Client: How does a binder grip a site where small hydrophobic side chains and exposed backbone lie among arginines? My target is the quinol monooxygenase YgiN from Actinomycetota.

Target: MTYVVQAVWTAREGEEDAVAGILRALTPLSRAEPGNLSYEAHVCADDPRRFMIFERYADEAAFAAHRDSEHFRRLVVGDCLARLASREVTAYRPLDL

Starting minibinder: EEEYYDFYFNNYEFYTEFFDKYFDEEKAEELKEFFRELYEMKEKGASFEEFKEKKDELFSRFADYFMDKEKEFFEFRDEFEKR

Structure prediction before any mutation:
């Protein structure tokens, strides 16, 4: 079942450009993952420090593989976390409509 | 590049205290040893690229440790910076 993820990253003051740059690098790498269906990063219209990433994966195992990937470990854990004031990740399932 | 270098170097004390507070002794010492190696590389004039490669190795190898304590990382960093 499709595994939907919303991530909200809030950059620390002055880190906005660095976080956007990390997302620029991370996006094509994430989209290239076998189990990734979409990866779309956005900046909040009213707050340049607040980013939202809409992600879709073939299943939960594909999301786990994303978090284990070399680019996630390097770019998110090894760079971005220290530049964030907060990071909130929520998973969803498609409604059967 | 120099900001990136200075960011990690200037936060050495933060990382060692964070490790001691939230990890058991064995994990904390392992992480501190790796950060000590990074510090020594900078002291010995290692290039930005050499430093970055070692830092990337640290986070790739120990990413799960950091992710397990993600909430505590943000909380401790906020408290640390108020000192």
């Amino acid at each position: 079942m499709t595994y939907v993820v919303q991530a909200v990253w809030t950059a620390r003051e002055g880190e906005e450009d660095a976080v956007a740059g990390i997302l620029r690098a991370l996006t094509p790498l994430s989209r290239a993952e076998p189990g990734n269906l979409s990866y779309e990063a956005h900046v909040c219209a009213d707050d340049p420090r607040r980013f939202m990433i809409f992600e879709r994966y073939a299943d939960e195992a594909a999301f786990a593989a994303h978090r284990d990937s070399e680019h996630f470990r390097r770019l998110v854990v090894g760079d971005c976390l220290a530049r964030l004031a907060s990071r909130e990740v929520t998973a969803y399932r498609p409604l059967d409509l | 590049e120099e900001e990136y270098y200075d960011f990690y170097f200037n936060n050495y004390e933060f990382y060692t205290e964070f490790f001691d507070k939230y990890f058991d002794e064995e994990k904390a010492e392992e992480l501190k040893e790796f950060f000590r190696e990074l510090y020594e590389m900078k002291e010995k004039g290692a290039s930005f690229e050499e430093f970055k490669e070692k830092k990337d190795e640290l986070f790739s190898r120990f990413a799960d440790y950091f992710m397990d304590k993600e909430k505590e990382f943000f909380e401790f960093r906020d408290e640390f910076e108020k000192r």

Consultant: It must bury nonpolar surface while compensating polar groups for the water they lose. All structures and binding changes here are computational predictions, not observations.

Client: Take Phe59→Tyr + Glu81→Ser, in binder helix 3. The phenylalanine rests on target Val77 and Gly78; the glutamate pairs with target Arg12.

Consultant: Predicted binding is far weaker, and no reliable pose emerges. Burying a hydroxyl and removing a salt bridge could both contribute.

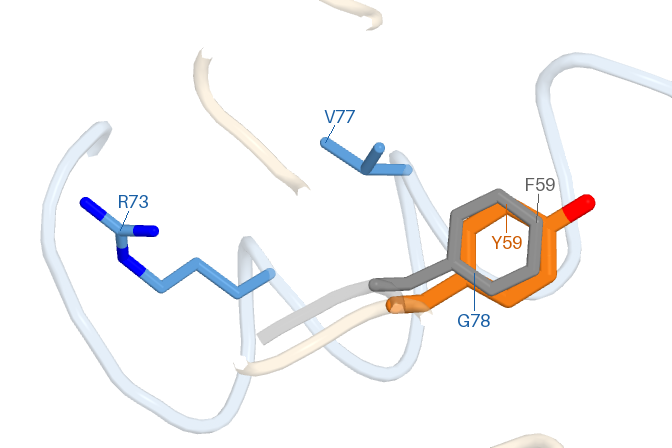
Phe59→Tyr, old side chain gray and new orange, beside target Arg73, Val77 and Gly78 in blue. These views use one predicted model apiece and draw its polar contacts as dashes; some don't hold up in repeat predictions, and the text doesn't count them.

Client: What about Phe7→Met + Arg77→Gln? Phe7, in helix 1, touches target Ala82. Arg77 lies against target Arg12 and hydrogen-bonds to the backbone of Ala82 and Leu84.

Consultant: Computed binding is essentially unchanged, so the starting design remains the reference. Methionine touches target Arg83, while glutamine keeps only the Leu84 bond. Relieved charge repulsion may offset that loss.

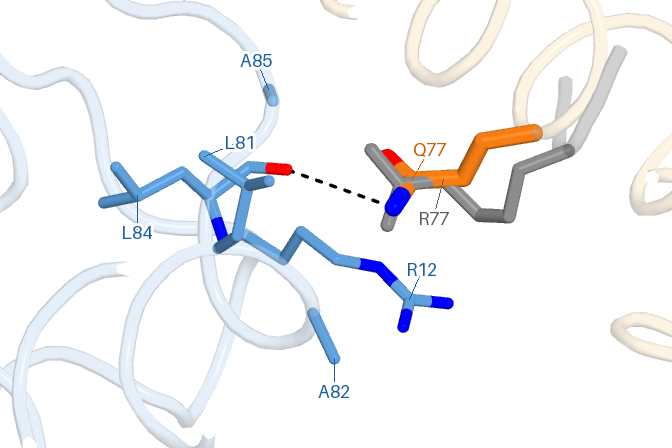
Arg77→Gln near target Arg12, Ala82 and Leu84.

Client: And Phe7→His + Phe73→Arg, replacing two rings on target Ala82?

Consultant: The variant underperforms severely in silico, without a dependable pose. Polar replacements probably cover alanine's methyl group poorly.

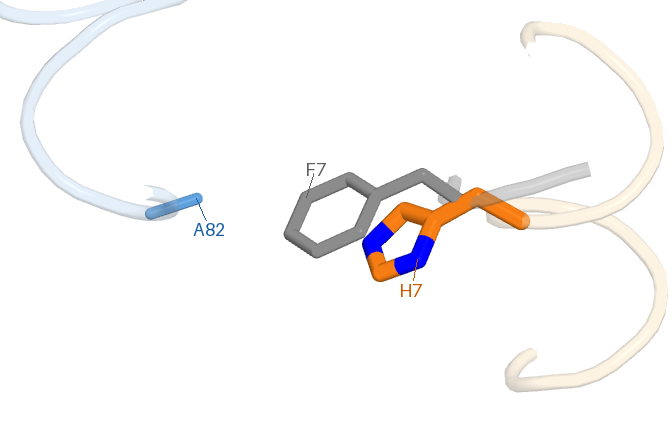
Phe7→His, laid onto the reference pose, beside target Ala82.

Client: Consider Ser60→Val + Met67→Leu + Glu81→Asp. Serine's backbone bonds to target Arg73, methionine contacts target Phe72 and Val77, and glutamate pairs with target Arg12.

Consultant: This outperforms in silico and becomes the reference. Those contacts persist, and valine adds packing against target Glu70, Arg73 and Arg74, although binder Arg77 loses its backbone bonds. The added packing may explain the gain, but no mutation is isolated.

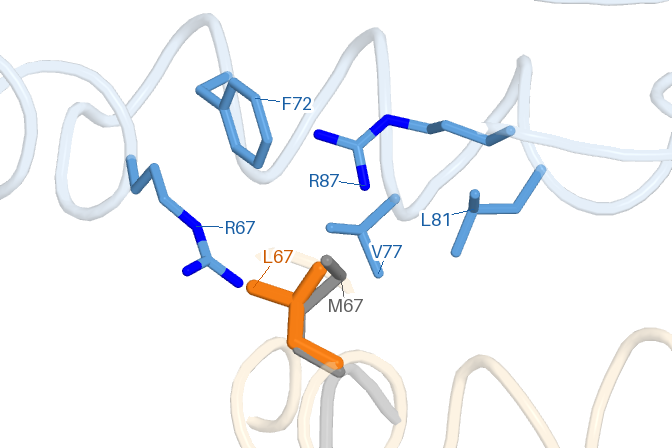
Met67→Leu near target Phe72 and Val77.

Client: How does Phe59→Glu + Arg77→Leu + Asp81→Glu fare? The ring covers target Val77 and Gly78; the others meet target Arg12.

Consultant: It is computed to be strongly unfavorable. Glu59 loses target Val77, and an extra salt bridge from binder Asp78 to target Arg12 doesn't compensate. Desolvating a carboxylate on a nonpolar patch is probably costly.

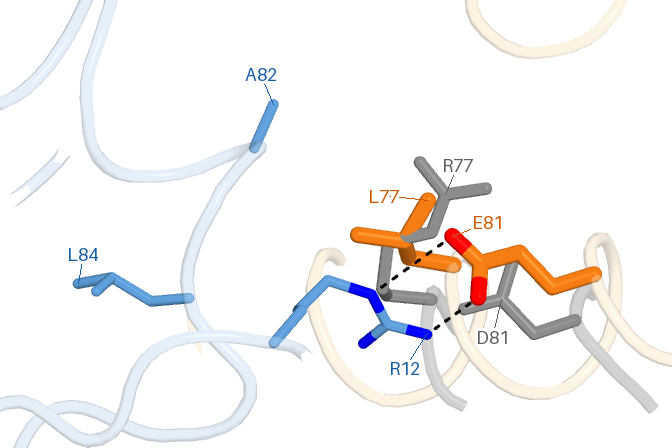
Arg77→Leu + Asp81→Glu near target Arg12 and Ala82.

Client: And Tyr15→Leu + Leu67→Gln + Glu70→Val? Tyrosine grazes target Ala82, leucine covers target Phe72 and Val77, and glutamate pairs with target Arg87.

Consultant: Predicted binding is much weaker. Leu15 has no lasting contact, Gln67 loses target Phe72, and Val70 trades the salt bridge for target Leu81. The latter two changes seem the likelier causes.

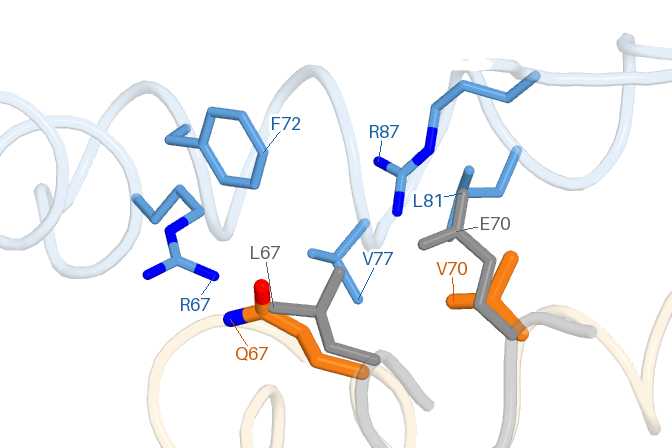
Leu67→Gln + Glu70→Val near target Phe72, Leu81 and Arg87.

Client: Take Phe7→Leu + Arg61→Asp + Arg77→Trp. Phe7 touches target Ala82 and Arg83, Arg61 brushes target Arg73, and Arg77 meets target Arg12.

Consultant: Together they are predicted to weaken binding. Tryptophan still meets target Arg12, but leucine misses Arg83, so reduced coverage may contribute.

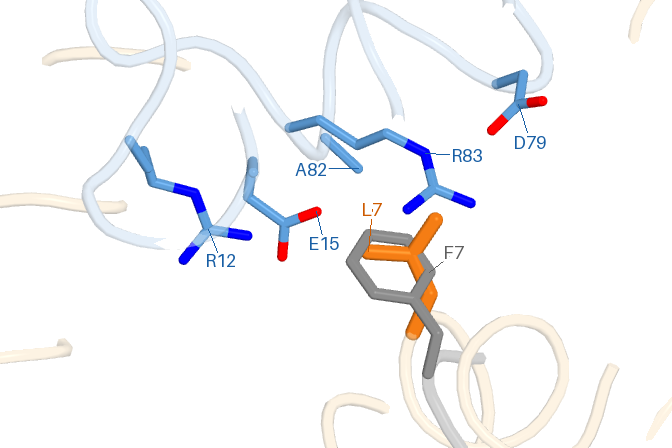
Phe7→Leu near target Ala82 and Arg83.

Client: What of Asn11→Gln + Tyr65→Glu + Phe73→Tyr? Only Phe73 consistently touches the target, at Leu81 and Ala82.

Consultant: Predicted binding is stronger, making this the reference. Tyr73 hydrogen-bonds to the backbone of both residues, and binder Tyr8 gains a bond to target Asp79. Gln11 and Glu65 make no steady contact, so the new hydroxyl is a plausible but unproven cause.

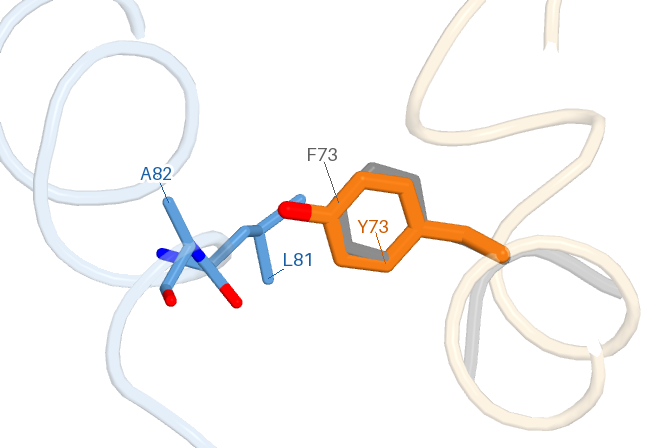
Phe73→Tyr beside target Leu81 and Ala82.

Client: Consider Phe59→Asn + Leu67→Ile + Glu70→Asp. The first two flank target Val77; the glutamate pairs with target Arg87.

Consultant: The combination underperforms badly in silico and cannot be placed reliably. Losing the ring and shortening the acid may both hurt.

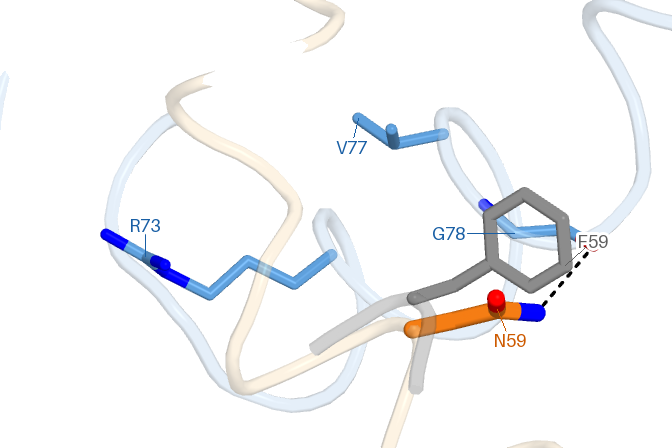
Phe59→Asn near target Val77 and Gly78.

Client: And Asp56→Phe + Phe59→Gln + Arg61→Gln? The originals respectively touch target Arg74, cover Val77 and Gly78, and skim Arg73.

Consultant: These are predicted to weaken binding greatly. Phe56 keeps its contact and Gln61 has none. Gln59 bonds to target Gly78's backbone but abandons Val77, suggesting that a hydrogen bond cannot replace the ring's packing.

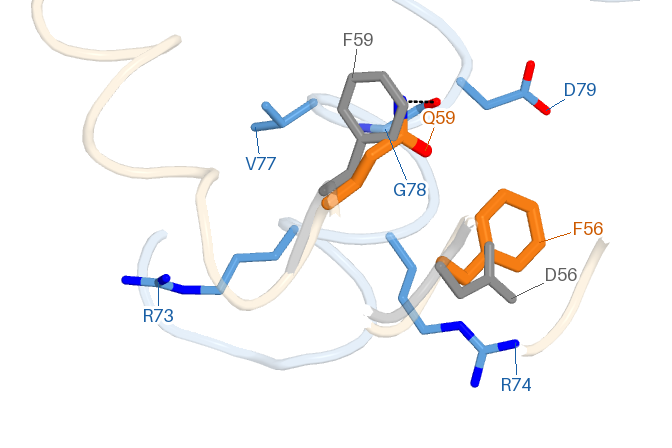
Phe59→Gln + Asp56→Phe near target Arg74, Val77 and Gly78.

Client: How about Lys55→Arg + Asp56→Thr + Asp64→Asn? Lysine bonds to target Gly78's backbone, Asp56 touches target Arg74, and Asp64 pairs with target Arg73 near Asp68.

Consultant: That set is computed to be unfavorable. Arg55 and Thr56 preserve their contacts, but Asn64 forfeits the salt bridge, a likely cost. Binder Tyr73 also loses its bond to target Leu81.

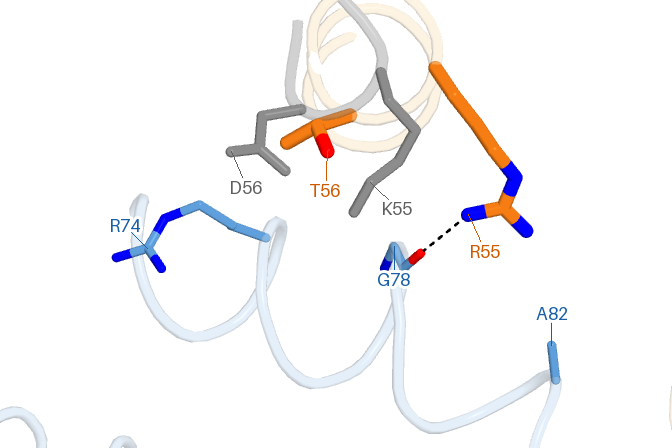
Lys55→Arg + Asp56→Thr near target Arg74 and Gly78.

Client: Take Asp56→Glu + Asp64→Leu + Glu70→Gln. These acids meet target Arg74, Arg73 and Arg87, respectively.

Consultant: Here predicted binding is far weaker. Glu56 disengages, Leu64 only grazes target Arg73, and Gln70 hydrogen-bonds to target Arg87. Removing two salt bridges probably matters on so positive a surface.

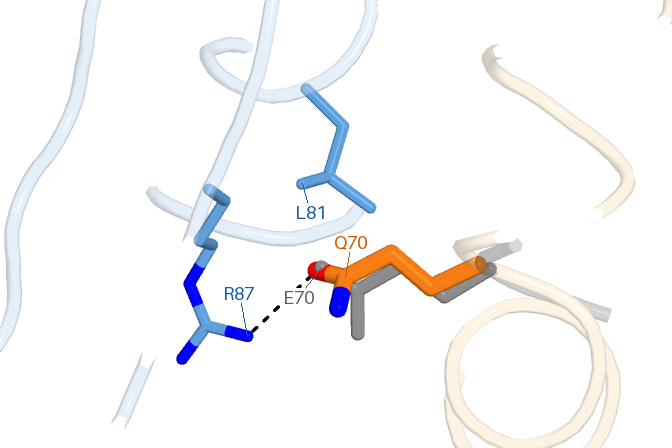
Glu70→Gln near target Leu81 and Arg87.

Client: And Lys55→Leu + Phe59→Tyr? Both originals contact target Gly78, and the ring also covers Val77.

Consultant: The pair underperforms in silico. Tyrosine retains the packing, but leucine cannot make lysine's hydrogen bond, and binder Tyr8 loses its bond to target Asp79. Either those losses or the added hydroxyl could be responsible.

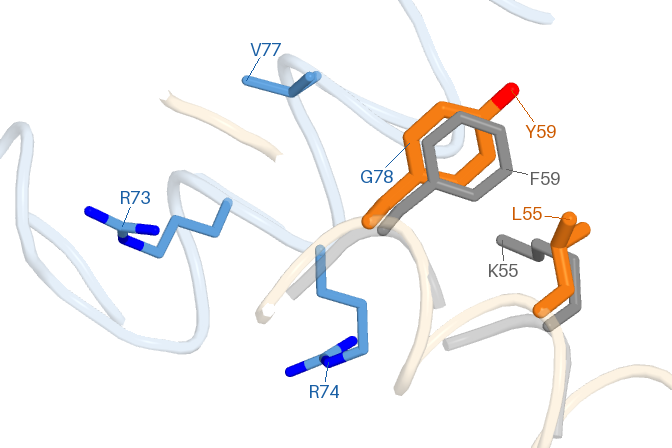
Phe59→Tyr + Lys55→Leu near target Val77 and Gly78.

Client: Consider Phe7→Trp + Lys55→Asn + Ala63→Gln. The originals respectively meet target Ala82 and Arg83, Gly78, and Arg73 and Val77.

Consultant: This is computed to be highly unfavorable, with no trustworthy pose to explain why. Crowding where alanine fitted is one possibility.

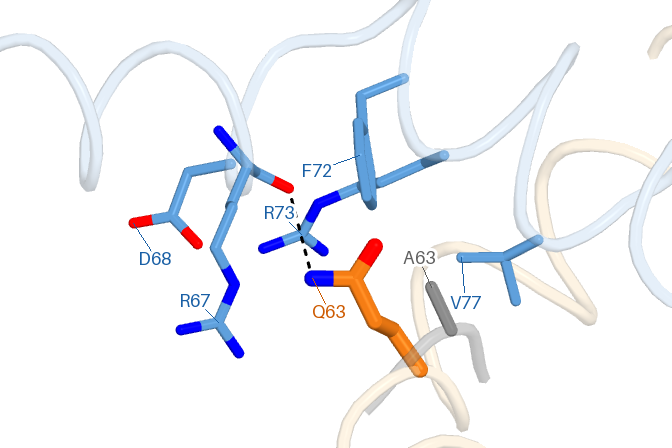
Ala63→Gln near target Phe72, Arg73 and Val77.

Client: What about Phe7→His + Glu70→Asp, changing the ring on target Ala82 and Arg83 and the partner of target Arg87?

Consultant: Predicted binding is weaker. Aspartate keeps the salt bridge, but histidine misses target Arg83, and binder Tyr8 loses its bond to target Asp79. Helix 1 may sit less snugly.

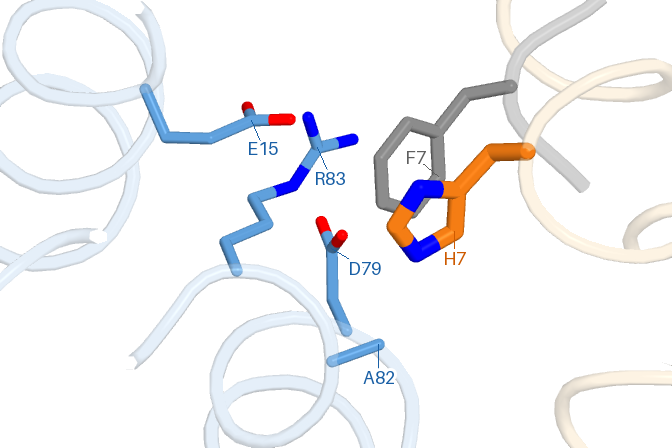
Phe7→His near target Asp79, Ala82 and Arg83.

Client: And Tyr12→Arg + Glu57→Ala, in helices 1 and 3? Neither original steadily touches the target.

Consultant: They are predicted to strengthen binding, and both enter the reference. Neither replacement makes steady contact either. Binder Tyr8 gains packing on target Asp79, and binder Lys52 no longer sits near the like-charged target Arg74. Direct contacts don't explain the gain, so the effect may be indirect.

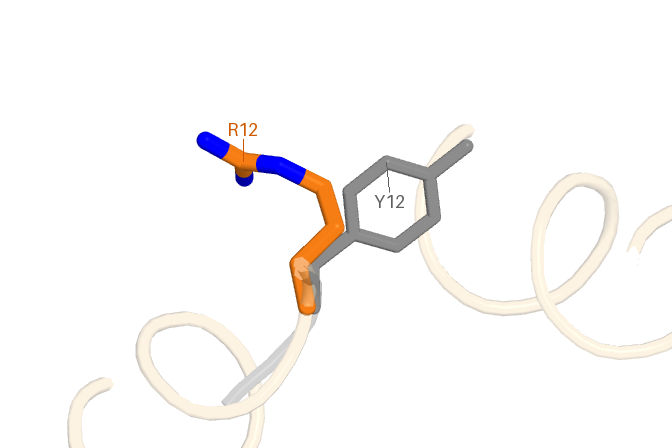
Binder Tyr12→Arg, with no target residue close enough to draw.

Client: Take Tyr8→Gln + Phe66→Leu. Tyrosine hydrogen-bonds to target Gly78 and Asp79; phenylalanine rests on target Val77.

Consultant: This variant underperforms in silico. Leucine keeps the contact, while glutamine scarcely reaches either partner, so the lost hydrogen bonds are the likelier cause.

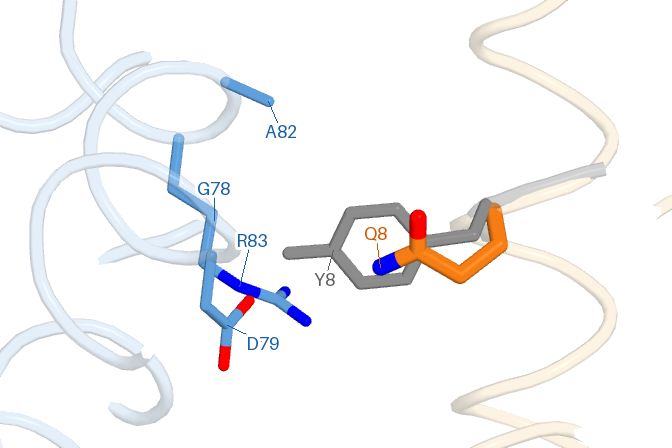
Tyr8→Gln near target Gly78 and Asp79.

Client: Which design is best overall?

Consultant: The one carrying Asn11→Gln + Tyr12→Arg + Glu57→Ala + Ser60→Val + Tyr65→Glu + Met67→Leu + Phe73→Tyr + Glu81→Asp. Its predicted binding is far stronger than the starting design's, with a confidently modelled interface.

Final sequence: EEEYYDFYFNQREFYTEFFDKYFDEEKAEELKEFFRELYEMKEKGASFEEFKEKKDALFVRFADEFLDKEKEYFEFRDEFDKR

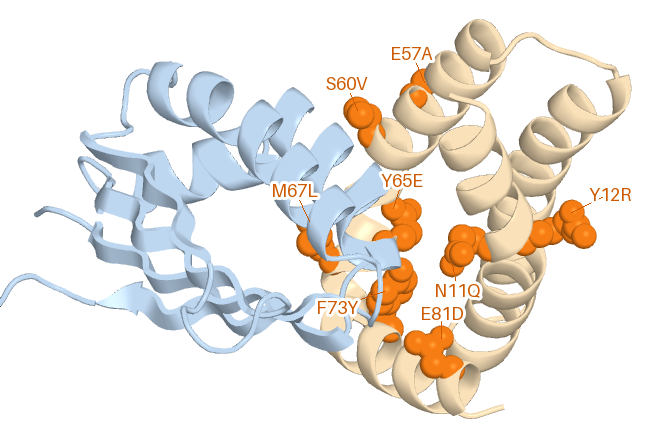
The final complex, target pale blue and binder pale orange, with mutated side chains as orange spheres.

Client: So what does this target want?

Consultant: Mutations come in groups, so individual roles are inferred. The predictions favor nonpolar cover around target Val77 from binder Phe59, Ala63, Phe66 and Leu67, with Val60 and Phe7 packing against nearby arginines. Binder Phe74, never varied, spans target Leu81 and Leu84 through Arg87.

They also favor hydrogen-bond donors that reach the target backbone, namely binder Tyr8, Lys55 and Tyr73, and acids at binder positions 64, 70 and 81 facing target Arg73, Arg87 and Arg12. They disfavor neutralizing those acids, shortening those donors, or making position 59 more polar. A hydroxyl appears useful where it finds a partner, as at binder position 73, while the patch at target Val77 is best kept under nonpolar side chains.